Side-chain changes in a minibinder against an Inovirus Gp2 family protein

The starting design was a 63-residue helical minibinder that lay with its first helix across an Inovirus Gp2 family protein from Alteromonadales. All structures, and all judgments of whether a change strengthened, weakened or maintained binding, were computed rather than measured.

Target sequence: MYLTHQRIFEYSGQLWLINSRKSGCYTPMLKTMIEQVLVMLTYYKRVTLIRFDLHQPTNTATSKRITQFNRRFKQKLIARYGVNKVGFCWCREQEKAKAQHYHFVVMLDGRTVQASWGIGLLVNEVWQQMGGTYWLPKRHYNLVRGELNELSKAIYRVSYLAKGRGKGYRPAQSKDYGTSRLKPNVTNYPHFK

Starting binder sequence: DEEEDELPIAVLTRMNKDYSPAQKAVVKKMSGKQLATFTEKYGGVINPAKMSAAELKELIALL

Computed backbone of the complex, before any changes:
Amino acid sequence: MYLTHQRIFEYSGQLWLINSRKSGCYTPMLKTMIEQVLVMLTYYKRVTLIRFDLHQPTNTATSKRITQFNRRFKQKLIARYGVNKVGFCWCREQEKAKAQHYHFVVMLDGRTVQASWGIGLLVNEVWQQMGGTYWLPKRHYNLVRGELNELSKAIYRVSYLAKGRGKGYRPAQSKDYGTSRLKPNVTNYPHFK
Amino acid sequence: DEEEDELPIAVLTRMNKDYSPAQKAVVKKMSGKQLATFTEKYGGVINPAKMSAAELKELIALL
Repeated sequence: MYLTHQRIFEYSGQLWLINSRKSGCYTPMLKTMIEQVLVMLTYYKRVTLIRFDLHQPTNTATSKRITQFNRRFKQKLIARYGVNKVGFCWCREQEKAKAQHYHFVVMLDGRTVQASWGIGLLVNEVWQQMGGTYWLPKRHYNLVRGELNELSKAIYRVSYLAKGRGKGYRPAQSKDYGTSRLKPNVTNYPHFK
Repeated sequence: DEEEDELPIAVLTRMNKDYSPAQKAVVKKMSGKQLATFTEKYGGVINPAKMSAAELKELIALL
């Protein structure tokens, strides 16, 4: 995977500031993650983007736990909130003397979900059932189609998941991150004036 | 360090809103140092109607 140290990343005719200081960002991860943020805005005029961490007690060789978490979490979101499209990004990160943890972003219909606290209860319930130790809320953003201020802040935050530092990622093996694969609703593509 | 870098984000957001594709093509090539210097000196003052892509390129080369 190509690693950029440039602070400006062009995607979809727009310039995005990315968190590439020190370790840089993997460009394939940036493209996929930014795409899913923009794609969510093709389905909903308002999108709530929620950033959180998930911690586990010991290192694992694979990302099986986060994959199972994501499936169950999505099921719970649909059941409790009636959401239709769920966008997400995650990556696995390891600090030196600590167990691996996951950076996670979920994106939901902003008319249905406006804040992170109720989502946090679901996250905690599901993650602990999967053998996780705890979750750590970070930030949420209320995005509006066509408005750049919060979107630019959210994309900067999401770009942190693409950093090169702390990942067990290798170019030939891309199992240390995942995204939703929603296709854009081309009739509602964001127009930035 | 995951925290937002608010000032360069605000500058880049304005460029996304106000700059032409030709102007964007020039400013996207700024290094981190050039972006920091540009943000500090010009972040609130450069009007895109007043400066062509060629003029921006010359300005950035001096950073």

At the acidic start of helix 1, binder residues Glu2 to Asp5 formed salt bridges with target arginines. Further along, binder Ile9 and Thr13 met the target helix that carries Ser152 and Tyr156, while binder Leu12 and Asn16 rested on the strands bearing target Ile8 and Gln14 to Leu17. Lys24 and Lys28 of binder helix 2 and Leu35 of helix 3 approached the same strands.

The first variant, D1A/L35K, altered the binder's N-terminal Asp1, which made a backbone hydrogen bond to target Asn19, and Leu35, which lay against target Ile8. The modelled interface deteriorated sharply, and the binder could not be placed reliably. A charge beside the nonpolar Ile8 was a plausible cause, although the two changes were not separated. The starting design remained the incumbent, the best design so far and the basis for the next variant.

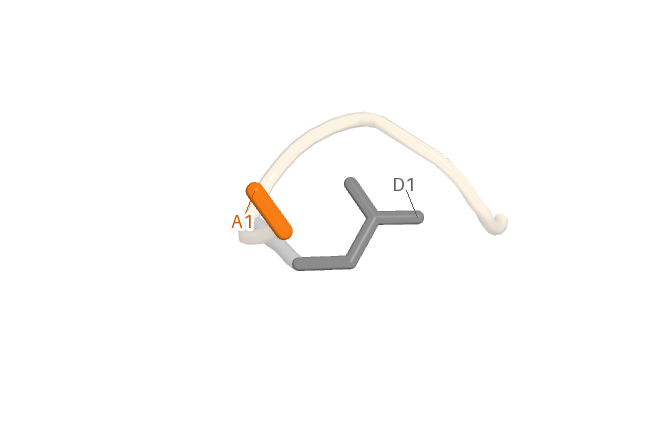
Close-up of D1A, with no target residue near enough to draw; close-ups show the old side chain in gray, the new one in orange and target residues in blue. Throughout, dashed lines are the polar contacts of just the one model drawn; the description keeps to bonds found in a majority of the models.

In L12H/L35I, histidine replaced the binder leucine that contacted target Ile8, Leu15, Trp16 and Leu17, and Leu35, also next to Ile8, became its β-branched isomer. The pair was computed to be highly unfavorable and gave no dependable binding geometry. A polar imidazole probably suited this largely hydrophobic patch poorly, but the altered shape at position 35 may also have contributed.

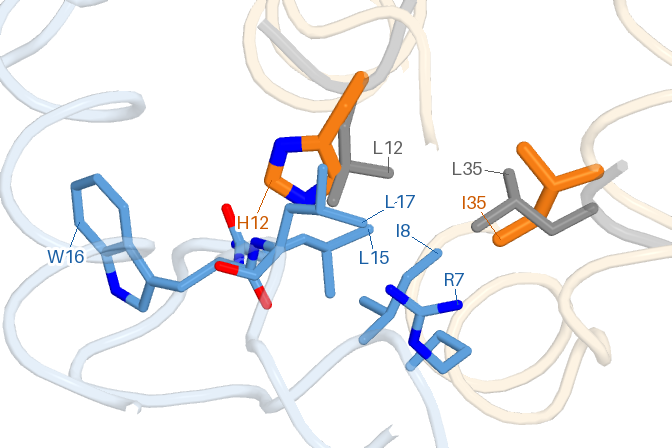
L12H/L35I with target Arg7, Ile8, Leu15, Trp16 and Leu17.

V27A/M30A shortened two binder side chains at the edge of the contact: Val27 in helix 2 grazed target Ile8 and Leu15, and Met30 in the following loop only just reached Ile8. A large deterioration of the modelled interface followed, leaving the binder's position uncertain. Such light contacts did not readily explain the loss, and one or both residues may also have supported the binder's own fold.

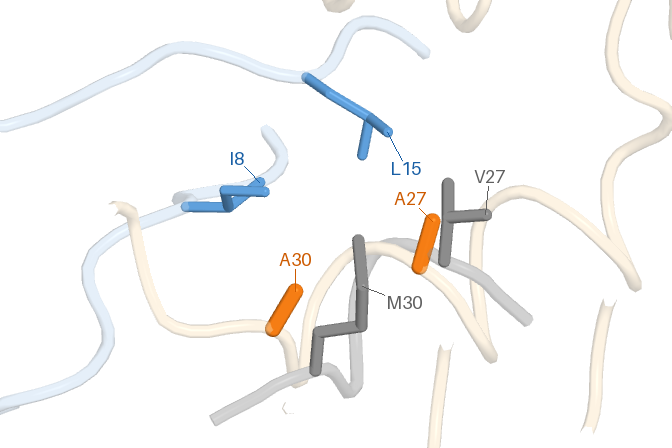
V27A/M30A beside target Ile8 and Leu15.

The single change L35N put a small amide in place of the helix 3 leucine that leaned on target Ile8. It was computed to be strongly unfavorable, and no well-defined complex emerged. Here the loss could be assigned to position 35, suggesting a need for nonpolar cover over Ile8. The earlier lysine and isoleucine variants were compatible with a preference for leucine, though each carried a second change.

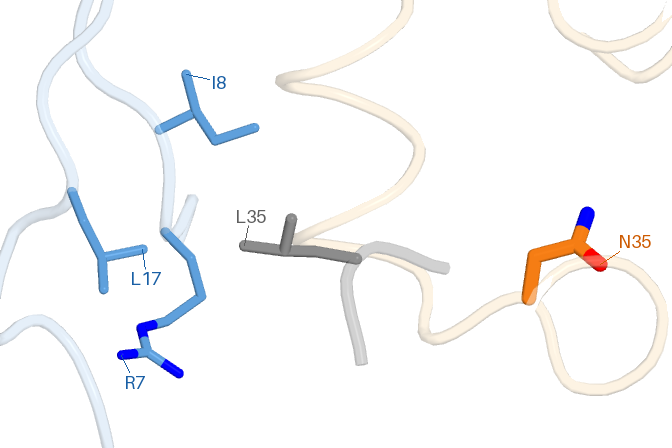
L35N superimposed on the earlier design's pose, with target Arg7, Ile8 and Leu17.

A10K/N47R introduced positive charges in binder helices 1 and 4, where neither original residue had a persistent contact with the target. The modelled interface improved, and this variant became the incumbent. Lys10 and Arg47 likewise made no lasting target contact, so direct interactions did not explain the gain. An effect on the binder's helices or overall charge was possible, and neither change could be credited alone.

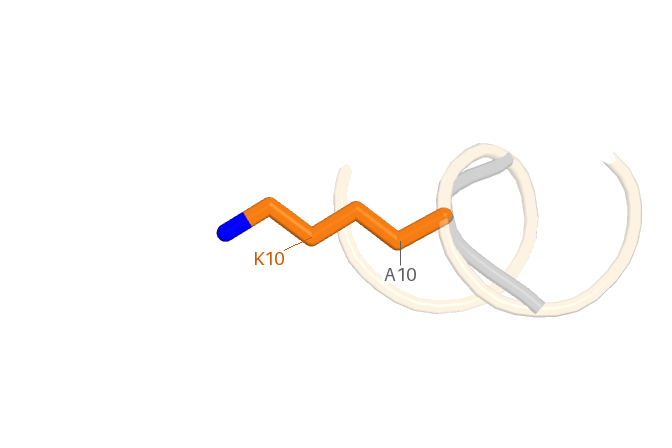
A10K, with no target residue within drawing distance.

P8W/M30H replaced binder Pro8 in helix 1, which rested on target Leu17, and Met30, which in the new incumbent sat against target Ile8. This combination was computed to be very unfavorable. Trp8 reached both Ile8 and Leu17, whereas His30 had no stable partner on the target. The binder's acidic end also rearranged: Glu4 gained salt bridges to target Arg7 and Arg21, Asp1 lost its bond to target Asn19, and Glu2 lost its salt bridge to target Arg51 and its packing against Arg157. Either the bulky indole or the missing methionine could have been responsible.

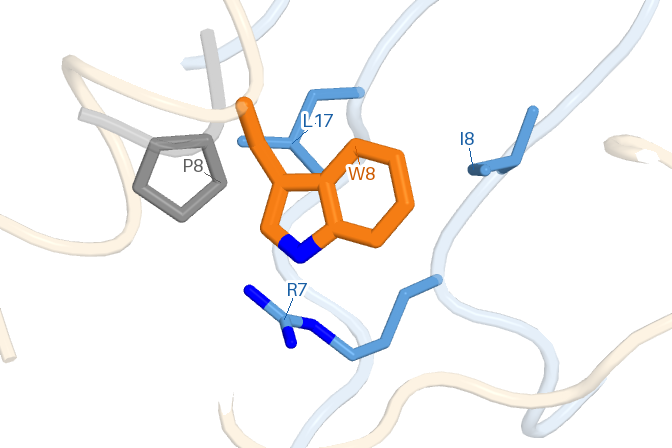
P8W near target Arg7, Ile8 and Leu17.

Binder Asn16, which touched target Gln14 and Leu15 and hydrogen-bonded to the Leu15 backbone, was changed in N16Y. The modelled interface deteriorated severely, with no trustworthy placement of the binder. A short amide is well suited to pairing with the exposed backbone of a strand, and the much larger tyrosine probably could not reproduce that geometry.

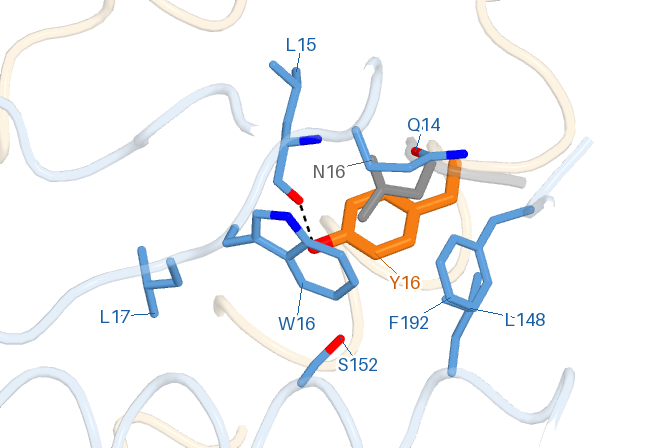
N16Y among target residues including Gln14, Leu15, Trp16 and Leu148.

E2W/L12Y placed two aromatic rings in helix 1. Binder Glu2 had formed salt bridges with target Arg51 and Arg157 and lain against Tyr160, while binder Leu12 had occupied the patch formed by target Ile8 and Leu15 to Leu17. The variant was computed to be far less favorable than the incumbent, and its orientation on the target was unresolved. As with histidine, a ring with a polar group may have fitted badly at position 12, although removal of the Glu2 charge confounded that reading.

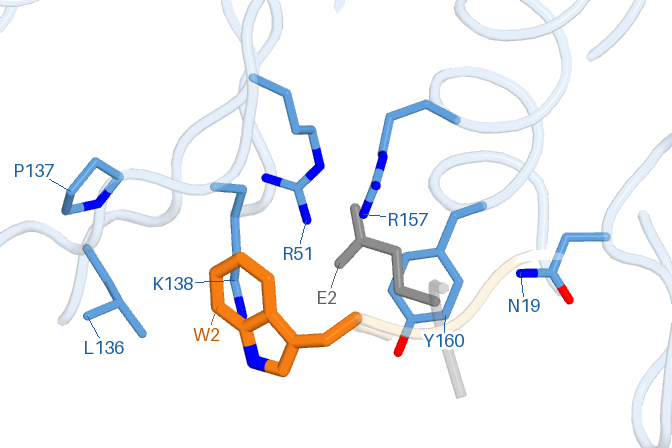
E2W overlaid on the earlier design's pose, with target residues including Asn19, Arg51, Arg157 and Tyr160.

M30A, now on its own, trimmed the binder loop methionine that contacted target Ile8. The modelled interface deteriorated greatly, and no reliable arrangement of the complex was found. Losing Met30 was therefore damaging even with Val27 intact. Its long, flexible, nonpolar side chain may have completed the packing around Ile8, which would also fit the two earlier variants that replaced it.

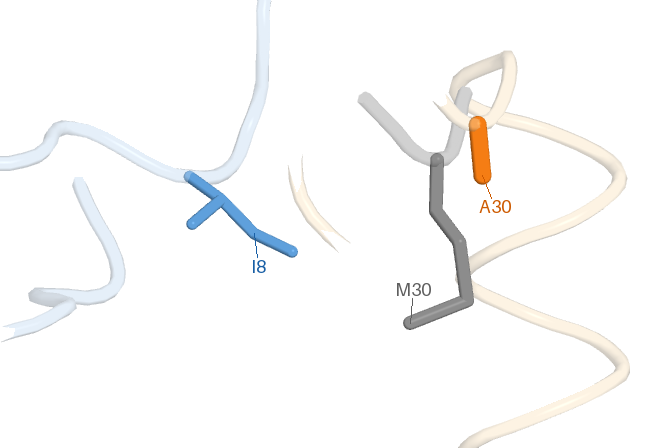
M30A laid onto the earlier design's pose, next to target Ile8.

K28L removed the binder helix 2 lysine that formed a salt bridge with target Glu10 and lay along Glu10 and Leu15. The modelled interface was about as good as before, and the incumbent was retained. Leu28 contacted target Ile8, Phe9 and Glu10, and binder Val27 settled against target Leu15, but Met30 lost its contact with Ile8. The new nonpolar packing apparently offset the interactions given up.

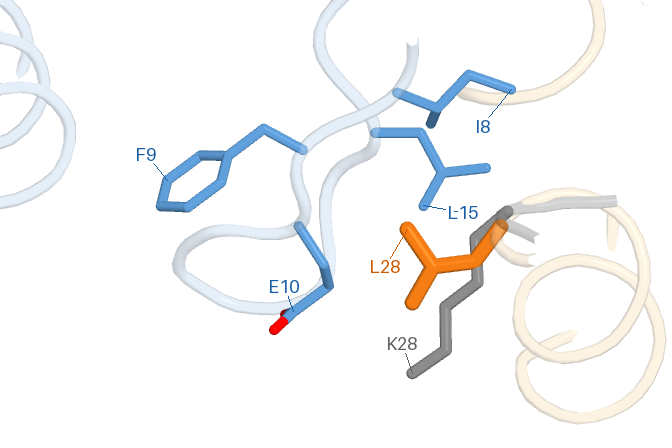
K28L with target Ile8, Phe9, Glu10 and Leu15.

P8Q exchanged the binder proline beside target Leu17 for glutamine. The change was computed to be favorable and was carried forward. Gln8 kept the Leu17 contact and added a hydrogen bond to target Arg7, while binder Glu4 paired with target Arg21 and binder Thr13 reached target Asn149. A slender polar side chain may have suited this border between charged and nonpolar surface better than proline or tryptophan. The Asp1 and Glu2 contacts lost in P8W/M30H were lost here too, suggesting that they were dispensable.

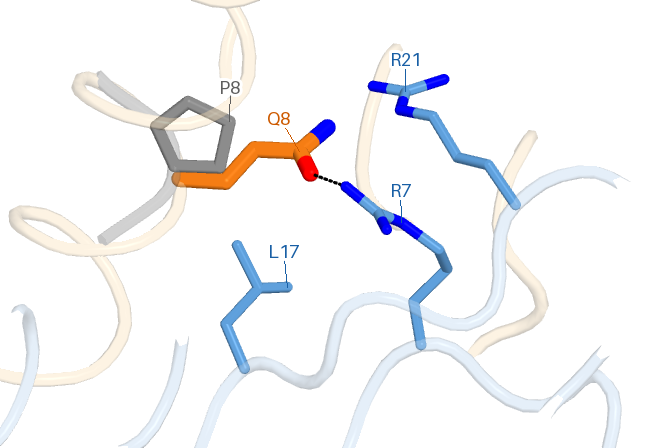
P8Q alongside target Arg7, Leu17 and Arg21.

L12F/K29R altered binder Leu12, by then in contact with target Ile8 and Leu17, and Lys29 of helix 2, which merely brushed target Gln6. The result was a steep deterioration of the modelled interface. Phe12 touched target Leu15 and Trp16 as well as Ile8 and Leu17, and Arg29 held no consistent contact. The binder regained its Asp1 and Glu2 contacts, but Glu4, Gln8 and Asn16 parted from target Arg21, Leu17 and Gln14, respectively. The larger ring may have displaced the helix. Every ring tried at position 12 fared badly, though always in company with another change.

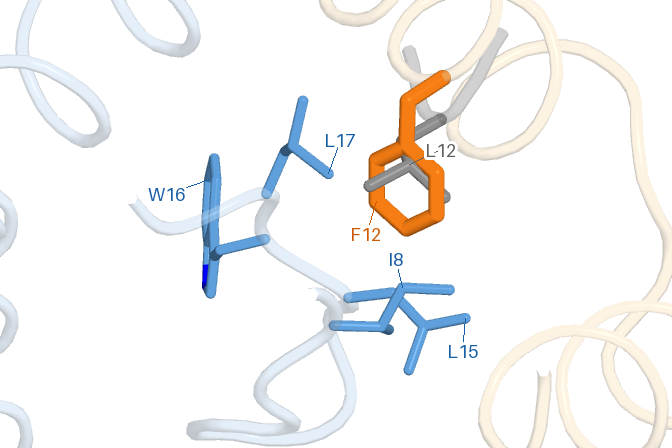
L12F against target Ile8, Leu15, Trp16 and Leu17.

N16Q added one methylene to the binder amide that lay against target Gln14 and Leu15 and bonded to the Leu15 backbone. It was computed to be highly unfavorable. Gln16 preserved those interactions and also reached target Leu148, and binder Leu12 and Val27 gained contacts with the strands. However, binder Lys24 lost its hydrogen bond to the backbone of target Gly13, and binder Thr13 left target Asn149. Taken with N16Y, this suggested that a longer side chain here disturbed the seating of the binder, even when local contacts increased.

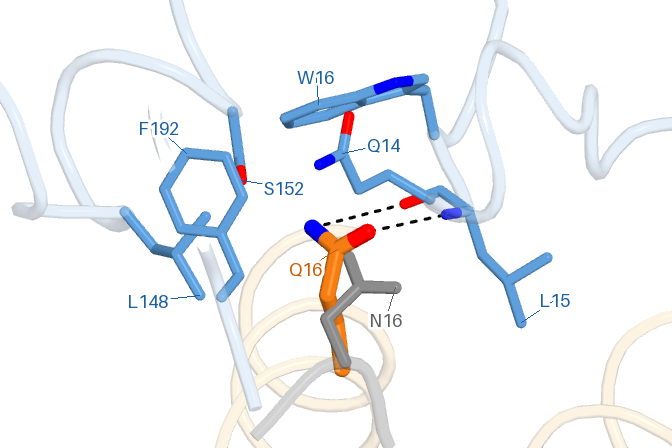
N16Q with target residues including Gln14, Leu15, Trp16 and Leu148.

G44P/I46S changed a binder loop glycine and a nearby isoleucine in helix 4, neither of which engaged the target consistently. The modelled interface improved, making this variant the incumbent. Pro44 and Ser46 also lacked steady partners on the target, while binder Leu12 gained contact with target Trp16 and binder Thr13 lost that with target Asn149. These shifts did not clearly account for the result. Proline may have stiffened the loop, but its effect was not separated from that of serine.

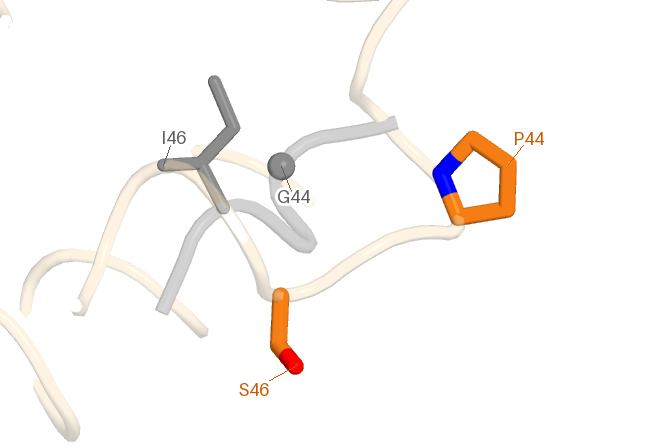
G44P/I46S with the old binder superimposed on the new pose and no target residue close enough to show.

K28L was then applied to this incumbent, in which binder Lys28 still lay against target Glu10 and formed a salt bridge with it. The change was computed to be unfavorable and was not kept. Leu28 contacted target Ile8, Phe9, Glu10 and Leu15, and binder Leu12 and Val27 also gained Leu15, but Met30 again came away from Ile8. Trading the salt bridge and the methionine contact for other packing thus seemed at best an even exchange, whose balance depended on the rest of the binder.

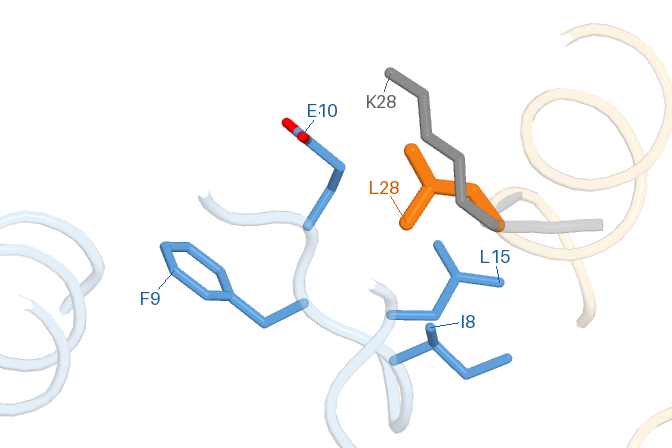
K28L in the G44P/I46S background, with target Ile8, Phe9, Glu10 and Leu15.

The best design overall carried P8Q/A10K/G44P/I46S/N47R. It was computed to be far more favorable than the start, and its interface was predicted with confidence.

Final binder sequence: DEEEDELQIKVLTRMNKDYSPAQKAVVKKMSGKQLATFTEKYGPVSRPAKMSAAELKELIALL

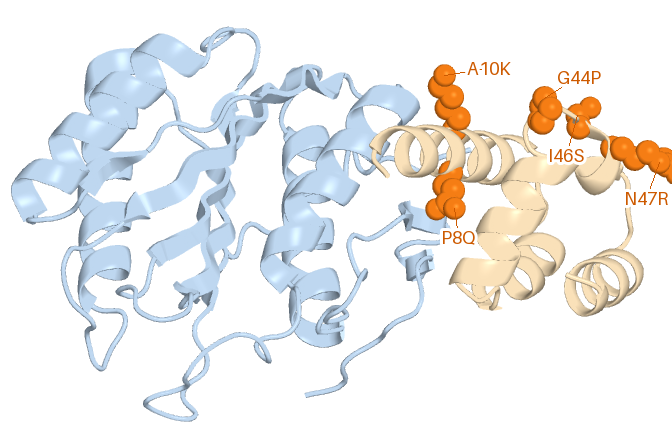
The whole final complex, with the target in pale blue, the binder in pale orange and side chains that differ from the start as orange spheres.

The predictions favored a binder that covered the target's nonpolar strand surface around Ile8 and Leu17 with non-aromatic hydrophobic side chains: leucine at binder positions 12 and 35 and methionine at 30. Polar anchors flanked this patch, with the short amide of binder Asn16 bonded to the backbone of target Leu15, binder Lys24 bonded to that of target Gly13, and binder Lys28 paired with target Glu10. Glutamine was preferred at binder position 8, where it lay on target Leu17, although its hydrogen bond to Arg7 did not persist in the final model. Binder Glu4 and Asp5 supplied negative charge opposite target Arg21, with Asp5 also reaching Arg7, and binder Ile9, Thr13 and Lys17 met the target helix between Leu148 and Tyr156. These residues, like Lys24, were never varied, so their importance was inferred from contacts alone.

The predictions argued against longer side chains at binder position 16, truncation at 30, a polar residue at 35 and, less conclusively, rings at 12 or leucine at 28. Extra contacts were no guarantee of stronger predicted binding. The favored designs kept the central side chains intact and differed at the rim of the interface or away from it.